# Side-chain changes in a minibinder against a Microvirga response regulator

The site on this Microvirga response regulator posed a mixed chemical problem: exposed aromatic and aliphatic side chains lay among aspartates and glutamates. A binder had to cover nonpolar surface while leaving nearby carboxylates either solvated or paired. Every structure and binding outcome described here came from computation, not experiment.

Target sequence: MSDPSRPYDLRTVLVAEDDAIIGFDITDALEAAGYAILGPAGSCSDAFAWLENSPPDIAILDAMLQDGPCTELARELQNRAIPFIIYSGRSHKEFAAEFECTKWLEKPSAHEDLITALDQLLARHRDAAPAFPLSTVAAIR

Starting binder sequence: PSKEMELRREMRKILKEALKENGGEFDYKTFDYVREEALKLLEEYGSDLKEVFIEFINALKKYLEKQ

This is the structural model for those sequences.
């Protein structure tokens, strides 16, 4: 417990976005809000590599990436019980509805709306988490 | 944070400032500037982080190729 600003609740976000400018812009905004970022990954294959090396607490997925739709990536996140946001144009809204513990957010959205969506989804997912109070978790490390 | 995370952050800072100076537009001139400044950072941070630099530059190249 030498750094109270690095607690167990430091939350990591995998960002899968094929537009580098959008991806870097999202990364900057989320880091400023206190998130740690994996990526941004421009392809499903790169996103899978990040996922295998360091599993995130939550993900933001574009519906279409450099190597195709994010369908298999989204299914894998669901299999691992990792919540995610589909951040895409309106034409992909119904795609997001096919997954549990998911939220769709329409591009473009203000960074504040994206951060709020992440916070809300994490809060819902955390409510189902194991019953380890924060003081106990800090002692375990 | 790791030197890797610091380099990534500094390169994004260069990009953000360059976009601001160019009215939010990312063109080949802006890419050339960002690449040269990021290369200077890599030289300061060390060649063992070359892959981080290449990853960043390639993402920007792909953006330009889609324009």

The binder was a helical protein of 67 residues. Its Leu15, Phe56, Ala59 and Leu60 surrounded target Phe24, while its Leu15, Leu19, Phe26 and Tyr63 met target Ile21. Binder Arg9, Arg12 and Lys66 supplied salt bridges. Each variant was built from, and compared with, the best design so far, called the parent sequence.

## Leu19 to Phe and Leu60 to Trp

Predicted binding after changing Leu19 to Phe and Leu60 to Trp was greatly reduced. Leu19, in helix 1, had rested on target Ile21, and Leu60, in helix 3, on target Phe24. Larger rings may have crowded this patch, but the variant could not be placed reliably on the target.

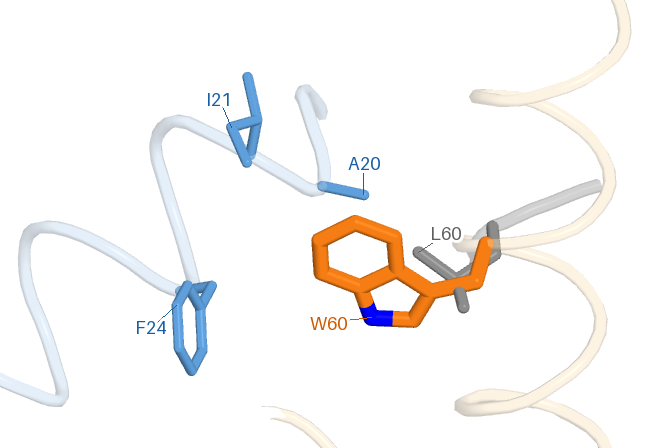
Binder Leu60 to Trp near target Ala20, Ile21 and Phe24, with the old side chain gray, the new one orange and target residues blue. Dashes in these pictures mark polar contacts in a single prediction; the text counts only contacts that most of the models share.

## Phe26 to Leu and Leu60 to Lys

Changing Phe26 to Leu and Leu60 to Lys severely weakened modelled binding. Phe26, in a binder loop, had touched target Ile21. No dependable complex emerged, though replacing Leu60 with a charged residue beside target Phe24 plausibly carried a desolvation cost.

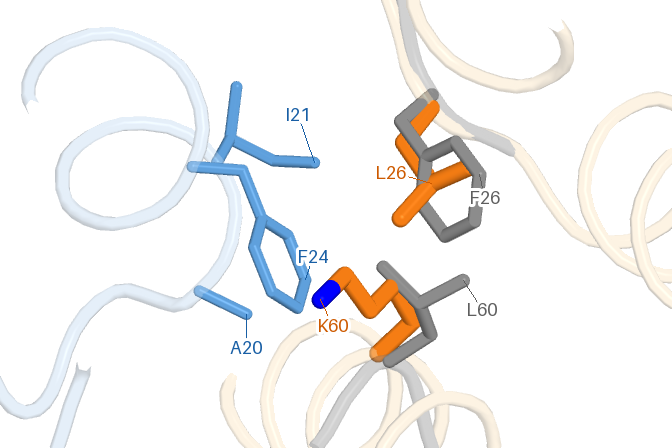
Leu60 to Lys and Phe26 to Leu, overlaid on the parent's pose, with target Ala20, Ile21 and Phe24.

## Phe56 to Tyr and Tyr63 to Phe

By the model's reckoning, changing Phe56 to Tyr and Tyr63 to Phe made a far weaker binder. Within helix 3, this added a hydroxyl to a ring contacting target Phe24 and removed one from a ring contacting target Asp19 and Ile21. The resulting binding mode was uncertain, so neither change could be singled out.

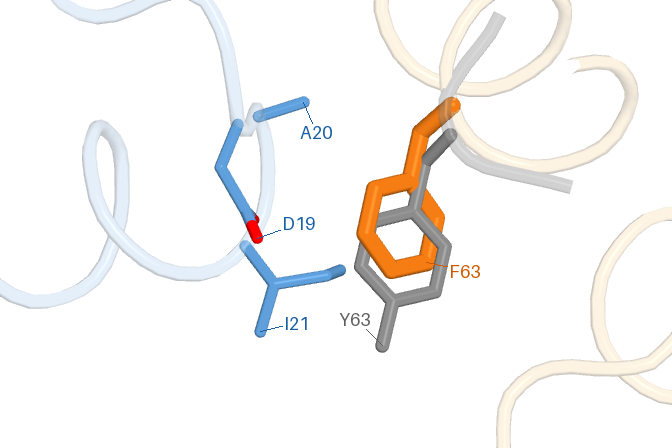
Tyr63 to Phe beside target Asp19, Ala20 and Ile21.

## Arg9 to Met and Lys62 to Leu

Modelled together, Arg9 to Met and Lys62 to Leu appeared to impair binding severely. Arg9, in helix 1, had paired with target Glu31, and Lys62, in helix 3, had hydrogen-bonded to target Gln66. Nonpolar replacements could supply neither interaction, and no trustworthy arrangement showed what they did instead.

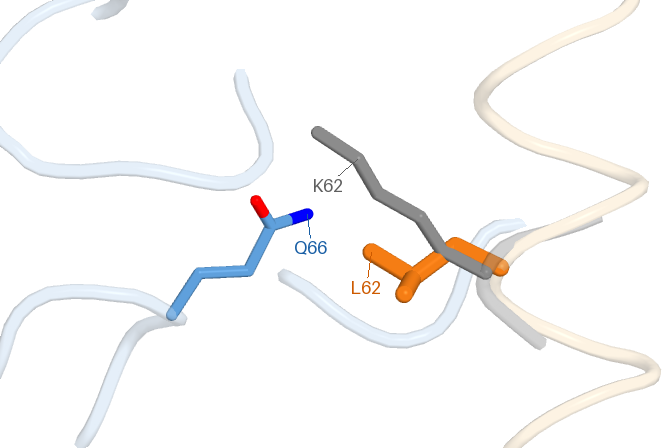
Lys62 to Leu beside target Gln66.

## Tyr45 to Phe and Ala59 to Leu

The binder with Tyr45 to Phe and Ala59 to Leu was expected to bind far less avidly than the parent sequence. Tyr45, in helix 2, had made no lasting target contact, whereas Ala59 had touched target Phe24. With the variant's position unresolved, contacts did not explain the loss.

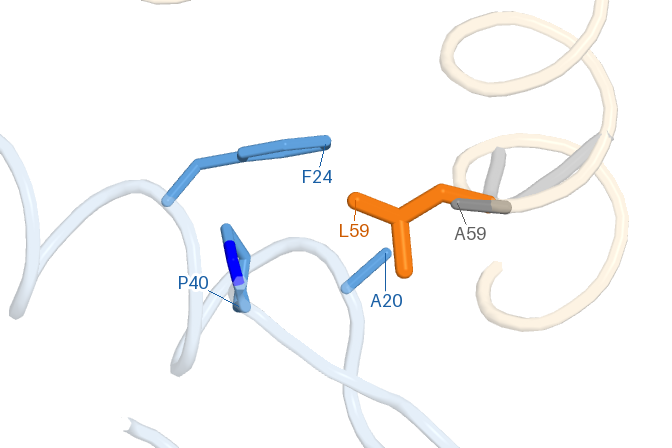
Ala59 to Leu, overlaid on the parent's pose, with target Ala20, Phe24 and Pro40.

## Arg9 to Lys and Leu60 to Ala

The computed effect of Arg9 to Lys with Leu60 to Ala was strongly negative. Lysine preserved the charge that had paired with target Glu31, while alanine removed most of a side chain covering target Phe24. Lost packing was a possible cause, but no reliable complex confirmed it. The starting design remained the parent sequence.

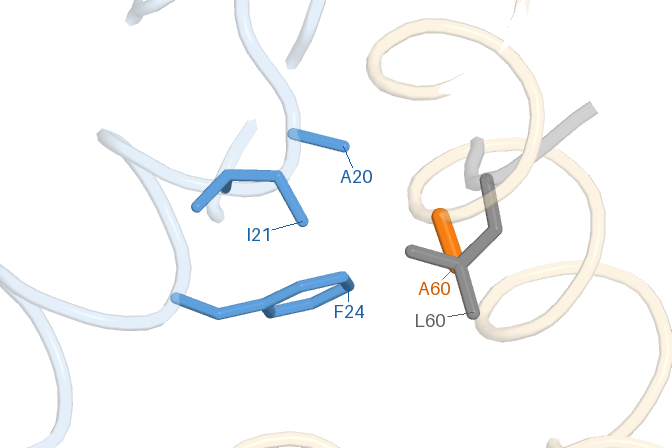
Leu60 to Ala, overlaid on the parent's pose, with target Ala20, Ile21 and Phe24.

## Arg8 to Met and Lys62 to Tyr

Predicted binding after changing Arg8 to Met and Lys62 to Tyr improved. In helix 1, Arg8 had only grazed target Trp50, whereas Met8 settled against it. Tyr62 still touched target Gln66, without lysine's hydrogen bond. Binder Glu4 and Met5 gained contacts with target Trp50 and Leu38, respectively, and binder Arg12 traded its salt bridge to target Asp28 for a hydrogen bond to the target's Gly39 backbone. Flexible, nonpolar methionine suits an indole ring, so broader packing may have contributed. Both changes were carried forward.

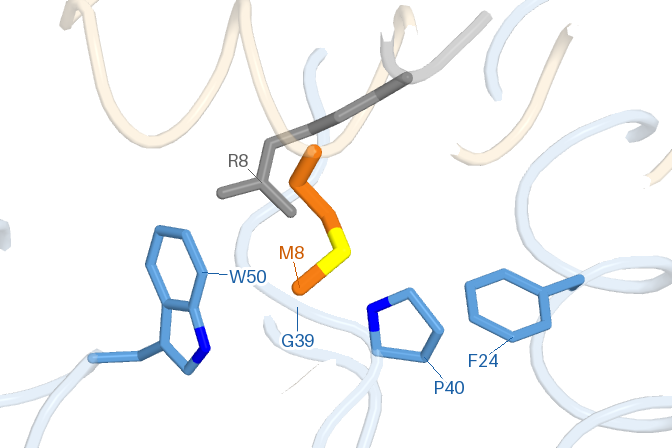
Arg8 to Met with target Phe24, Gly39, Pro40 and Trp50.

## Leu15 to Phe and Tyr63 to Thr

Changing Leu15 to Phe and Tyr63 to Thr strengthened modelled binding. In this parent sequence, Leu15 of helix 1 reached only target Phe24, but Phe15 spanned both Ile21 and Phe24. Thr63 gave up target Asp19, kept Ile21 and hydrogen-bonded to the Ala20 backbone. Binder Arg12 returned from target Gly39 to Asp28, and binder Tyr62 gained target Asp18. Wider nonpolar coverage and a short polar side chain may both have helped. Both changes were kept.

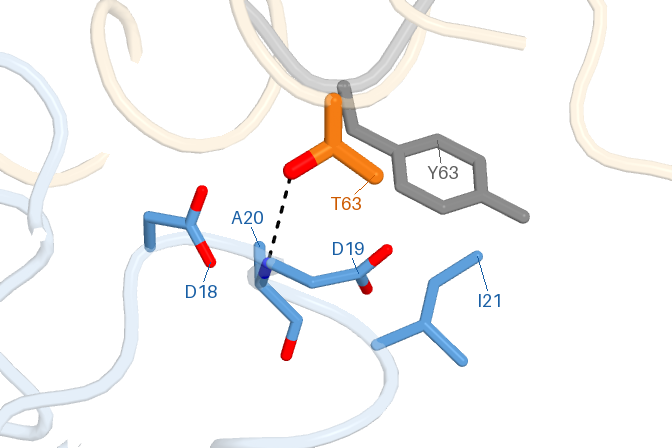
Tyr63 to Thr with target Asp18, Asp19, Ala20 and Ile21.

## Arg12 to Lys and Phe15 to Met

The model judged the variant with Arg12 to Lys and Phe15 to Met a far weaker binder. In helix 1, Lys12 retained target Phe24 and the salt bridges to Asp28 and Glu31, but hydrogen-bonded to Thr27 instead of packing against it. Met15 retained target Ile21 and Phe24, while binder Thr63 lost Ile21. So much survived that the flat shapes of guanidinium and phenyl may have mattered beyond charge and hydrophobicity.

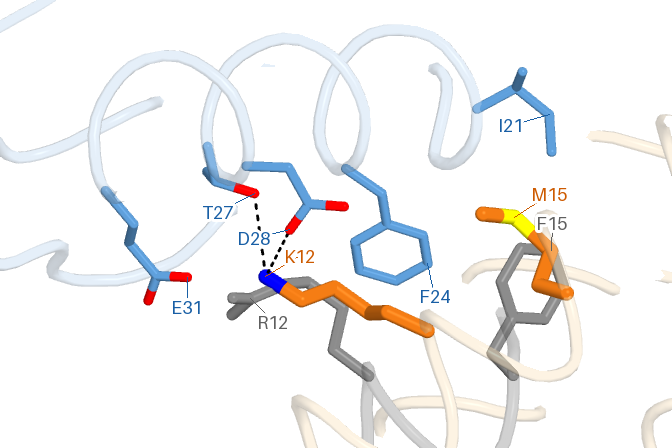
Arg12 to Lys and Phe15 to Met with target Ile21, Phe24, Thr27, Asp28 and Glu31.

## Met8 to Lys and Tyr62 to Leu

When modelled, Met8 to Lys with Tyr62 to Leu appeared to impair binding. Lys8 left target Trp50, and binder Glu4 and Met5 lost target Trp50 and Leu38. Leu62 still touched target Asp18 and Gln66 but lacked tyrosine's hydrogen bond to Asp18. Like arginine earlier, lysine engaged Trp50 poorly, suggesting that position 8 was ill suited to a positive charge.

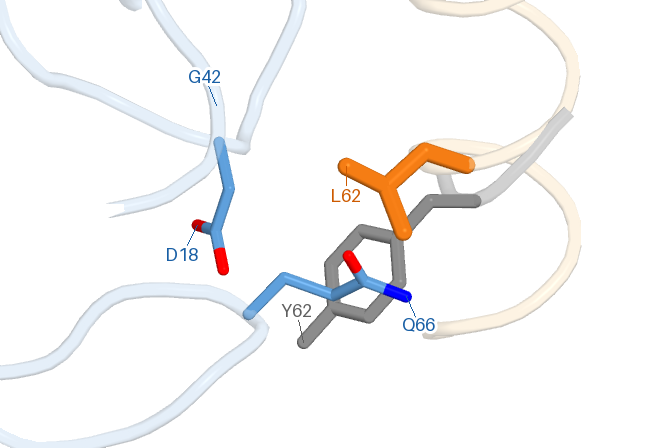
Tyr62 to Leu with target Asp18, Gly42 and Gln66.

## Phe15 to Leu and Lys16 to Arg

With Phe15 to Leu and Lys16 to Arg, the binder was expected to bind less avidly. Arg16 preserved lysine's salt bridge from helix 1 to target Asp28. Leu15 kept target Phe24 but lost Ile21, and binder Leu60 and Thr63 lost target Phe24 and Ile21, respectively. The ring at position 15 may have supported that whole cluster.

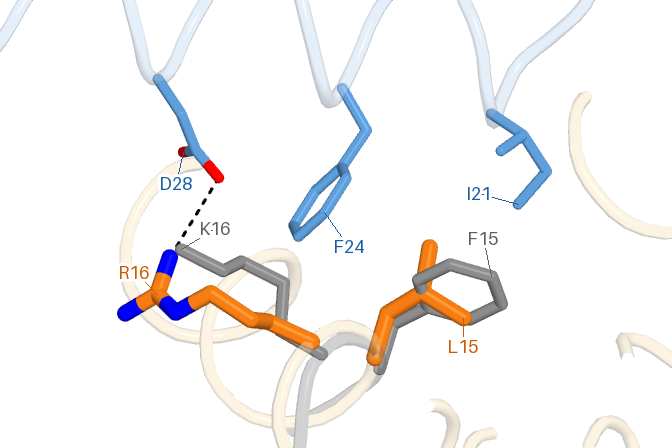
Phe15 to Leu and Lys16 to Arg with target Ile21, Phe24 and Asp28.

## Arg9 to Phe and Val52 to Leu

The predicted effect of Arg9 to Phe with Val52 to Leu was negative. Two marginal contacts became closer: Phe9 lay against target Glu31, and Leu52, in helix 3, against target Trp50. However, binder Glu55 lost its packing with Trp50, and a phenyl ring was probably a poor partner for a carboxylate.

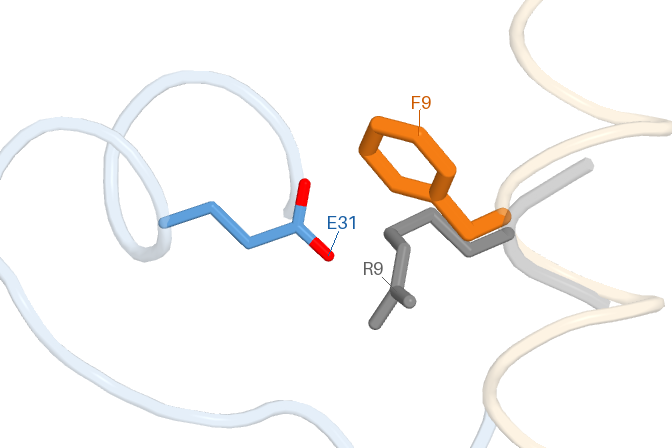
Arg9 to Phe beside target Glu31.

## Pro1 to Tyr and Phe26 to Leu

Computed binding after changing Pro1 to Tyr and Phe26 to Leu was reduced. At the binder's N-terminus, Tyr1 reached target Ala36, where proline had lacked a steady partner. Leu26 only brushed target Ile21, although binder Leu19 regained that contact. The gains may not have offset losing the loop's ring.

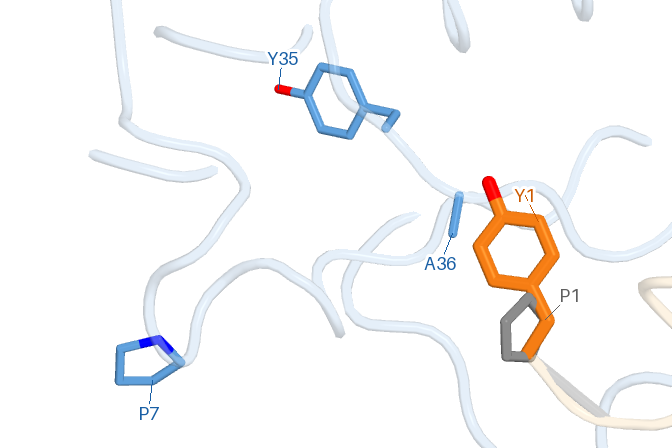
Pro1 to Tyr with target Pro7, Tyr35 and Ala36.

## Phe26 to Ala and Glu55 to Asp

Changing Phe26 to Ala and Glu55 to Asp greatly weakened predicted binding. Ala26 scarcely reached target Ile21. In helix 3, Asp55 lost glutamate's packing and hydrogen bond with target Trp50 yet stayed beside the negatively charged target Asp46. Binder Met5 picked up Trp50, but the variant seemed to have shed useful contacts while keeping a repulsion.

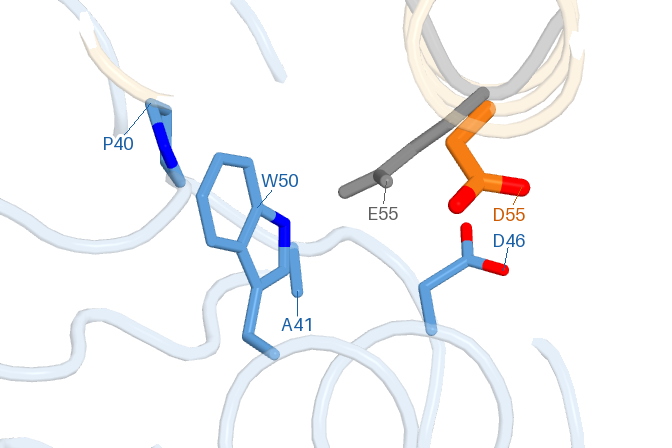
Glu55 to Asp with target Pro40, Ala41, Asp46 and Trp50.

## Met8 to Leu and Lys16 to Thr

By the model's estimate, Met8 to Leu with Lys16 to Thr gave a much weaker binder. Leu8 still met target Trp50, but binder Glu4 and Glu55 lost their hold on it. Short, neutral Thr16 could not maintain the salt bridge to target Asp28. Either loss could have contributed.

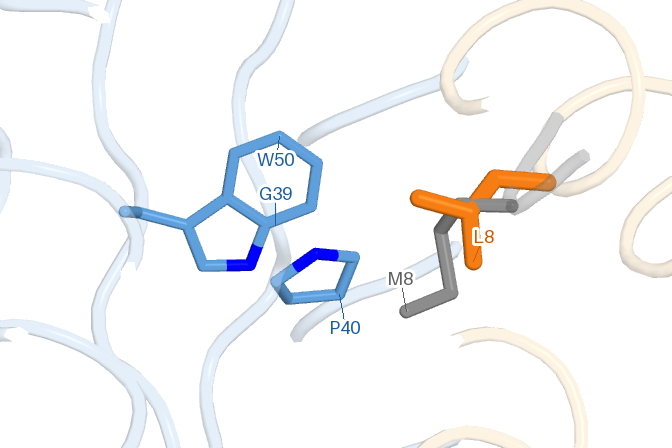
Met8 to Leu with target Gly39, Pro40 and Trp50.

## Glu4 to Asp and Phe26 to Trp

In the model, Glu4 to Asp with Phe26 to Trp appeared to impair binding. Asp4, in helix 1, retained target Trp50 and added a hydrogen bond to target Asn53, while Trp26 retained target Ile21. These contacts did not account for the decline.

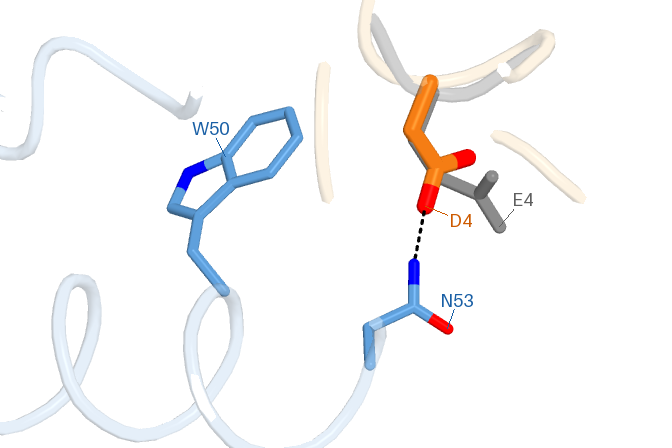
Glu4 to Asp with target Trp50 and Asn53.

## Phe56 to Val and Thr63 to Asn

The binder with Phe56 to Val and Thr63 to Asn was expected to bind far less avidly. Val56 lost target Phe24, as did binder Leu60. Asn63 kept target Ile21 but hydrogen-bonded to Asp19 instead of the Ala20 backbone, and binder Tyr62 lost its packing with target Asp18. Uncovering Phe24 was a likely cost, though inseparable from the shifted hydrogen bond.

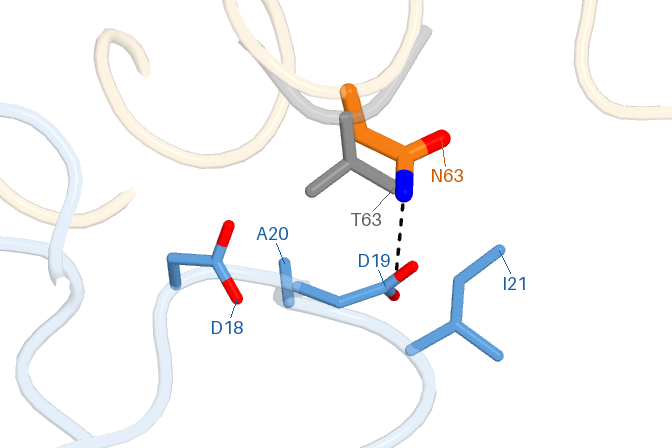
Thr63 to Asn with target Asp18, Asp19, Ala20 and Ile21.

## Glu55 to Met and Ala59 to Leu

The computed effect of Glu55 to Met with Ala59 to Leu was positive. Met55 kept the packing against target Asp46 and Trp50, giving up a hydrogen bond but removing the like-charge pairing. Ala59 had only skimmed target Ala20 and Gln66, whereas Leu59 reached target Asp18, Ala20, Phe24 and Pro40. Binder Lys16, Val52 and Thr63 gained contacts with target Asp25, Trp50 and Ala20, respectively, while binder Phe26 and Thr63 lost target Ile21.

Charge relief and fuller packing plausibly outweighed the losses, and both changes were kept. Leu59 had fared poorly alongside Tyr45 to Phe, so that earlier result may have reflected its partner change or the surrounding sequence.

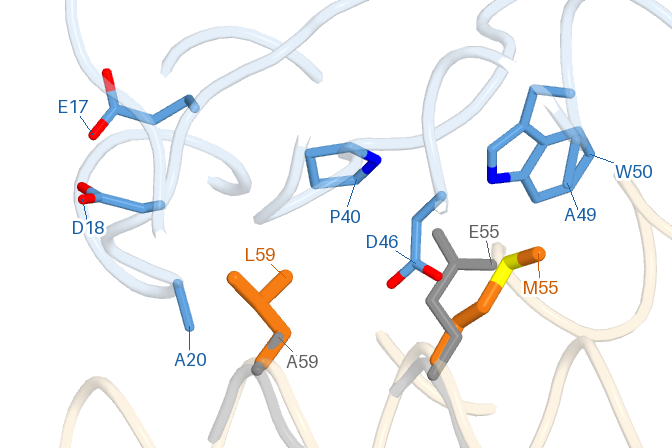
Ala59 to Leu and Glu55 to Met with target Asp18, Ala20, Pro40, Asp46 and Trp50.

## The resulting design and the target's preferences

The best design combined Arg8 to Met, Leu15 to Phe, Glu55 to Met, Ala59 to Leu, Lys62 to Tyr and Tyr63 to Thr. It was predicted to bind far better than the start, with a confidently modelled interface.

Final binder sequence: PSKEMELMREMRKIFKEALKENGGEFDYKTFDYVREEALKLLEEYGSDLKEVFIMFINLLKYTLEKQ

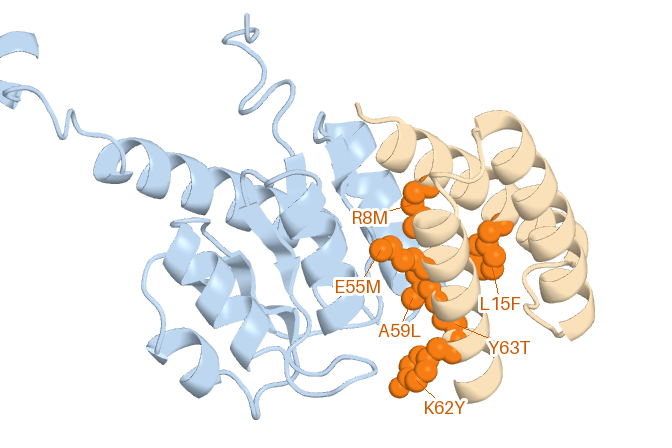
The final complex, with the target pale blue, the binder pale orange and side chains differing from the start as orange spheres.

Because changes came in pairs, preferences at single positions remained inferences. The predictions favored covering two nonpolar patches. Target Ile21 and Phe24 were best served by aromatic rings at binder positions 15 and 56 and leucines at 59 and 60. Target Trp50 was best served by flexible methionines at binder positions 8 and 55, flanked by Glu4 and Val52.

Around these patches, the predictions favored positive charges: binder Arg9 and Arg12 for target Glu31, binder Arg12 and Lys16 for target Asp28, and binder Lys66 for target Asp18 and Asp19. They also favored binder Tyr62 against target Asp18 and Gln66, and the small Thr63 at the target's Ala20 backbone.

They disfavored variants that shrank the side chains around target Phe24, removed salt bridges or put a positive charge at binder position 8, and an acid beside target Asp46 seemed best avoided. Every variant replacing binder Phe26 or Leu60 also fared worse in the predictions, although Phe26 lay outside the final interface.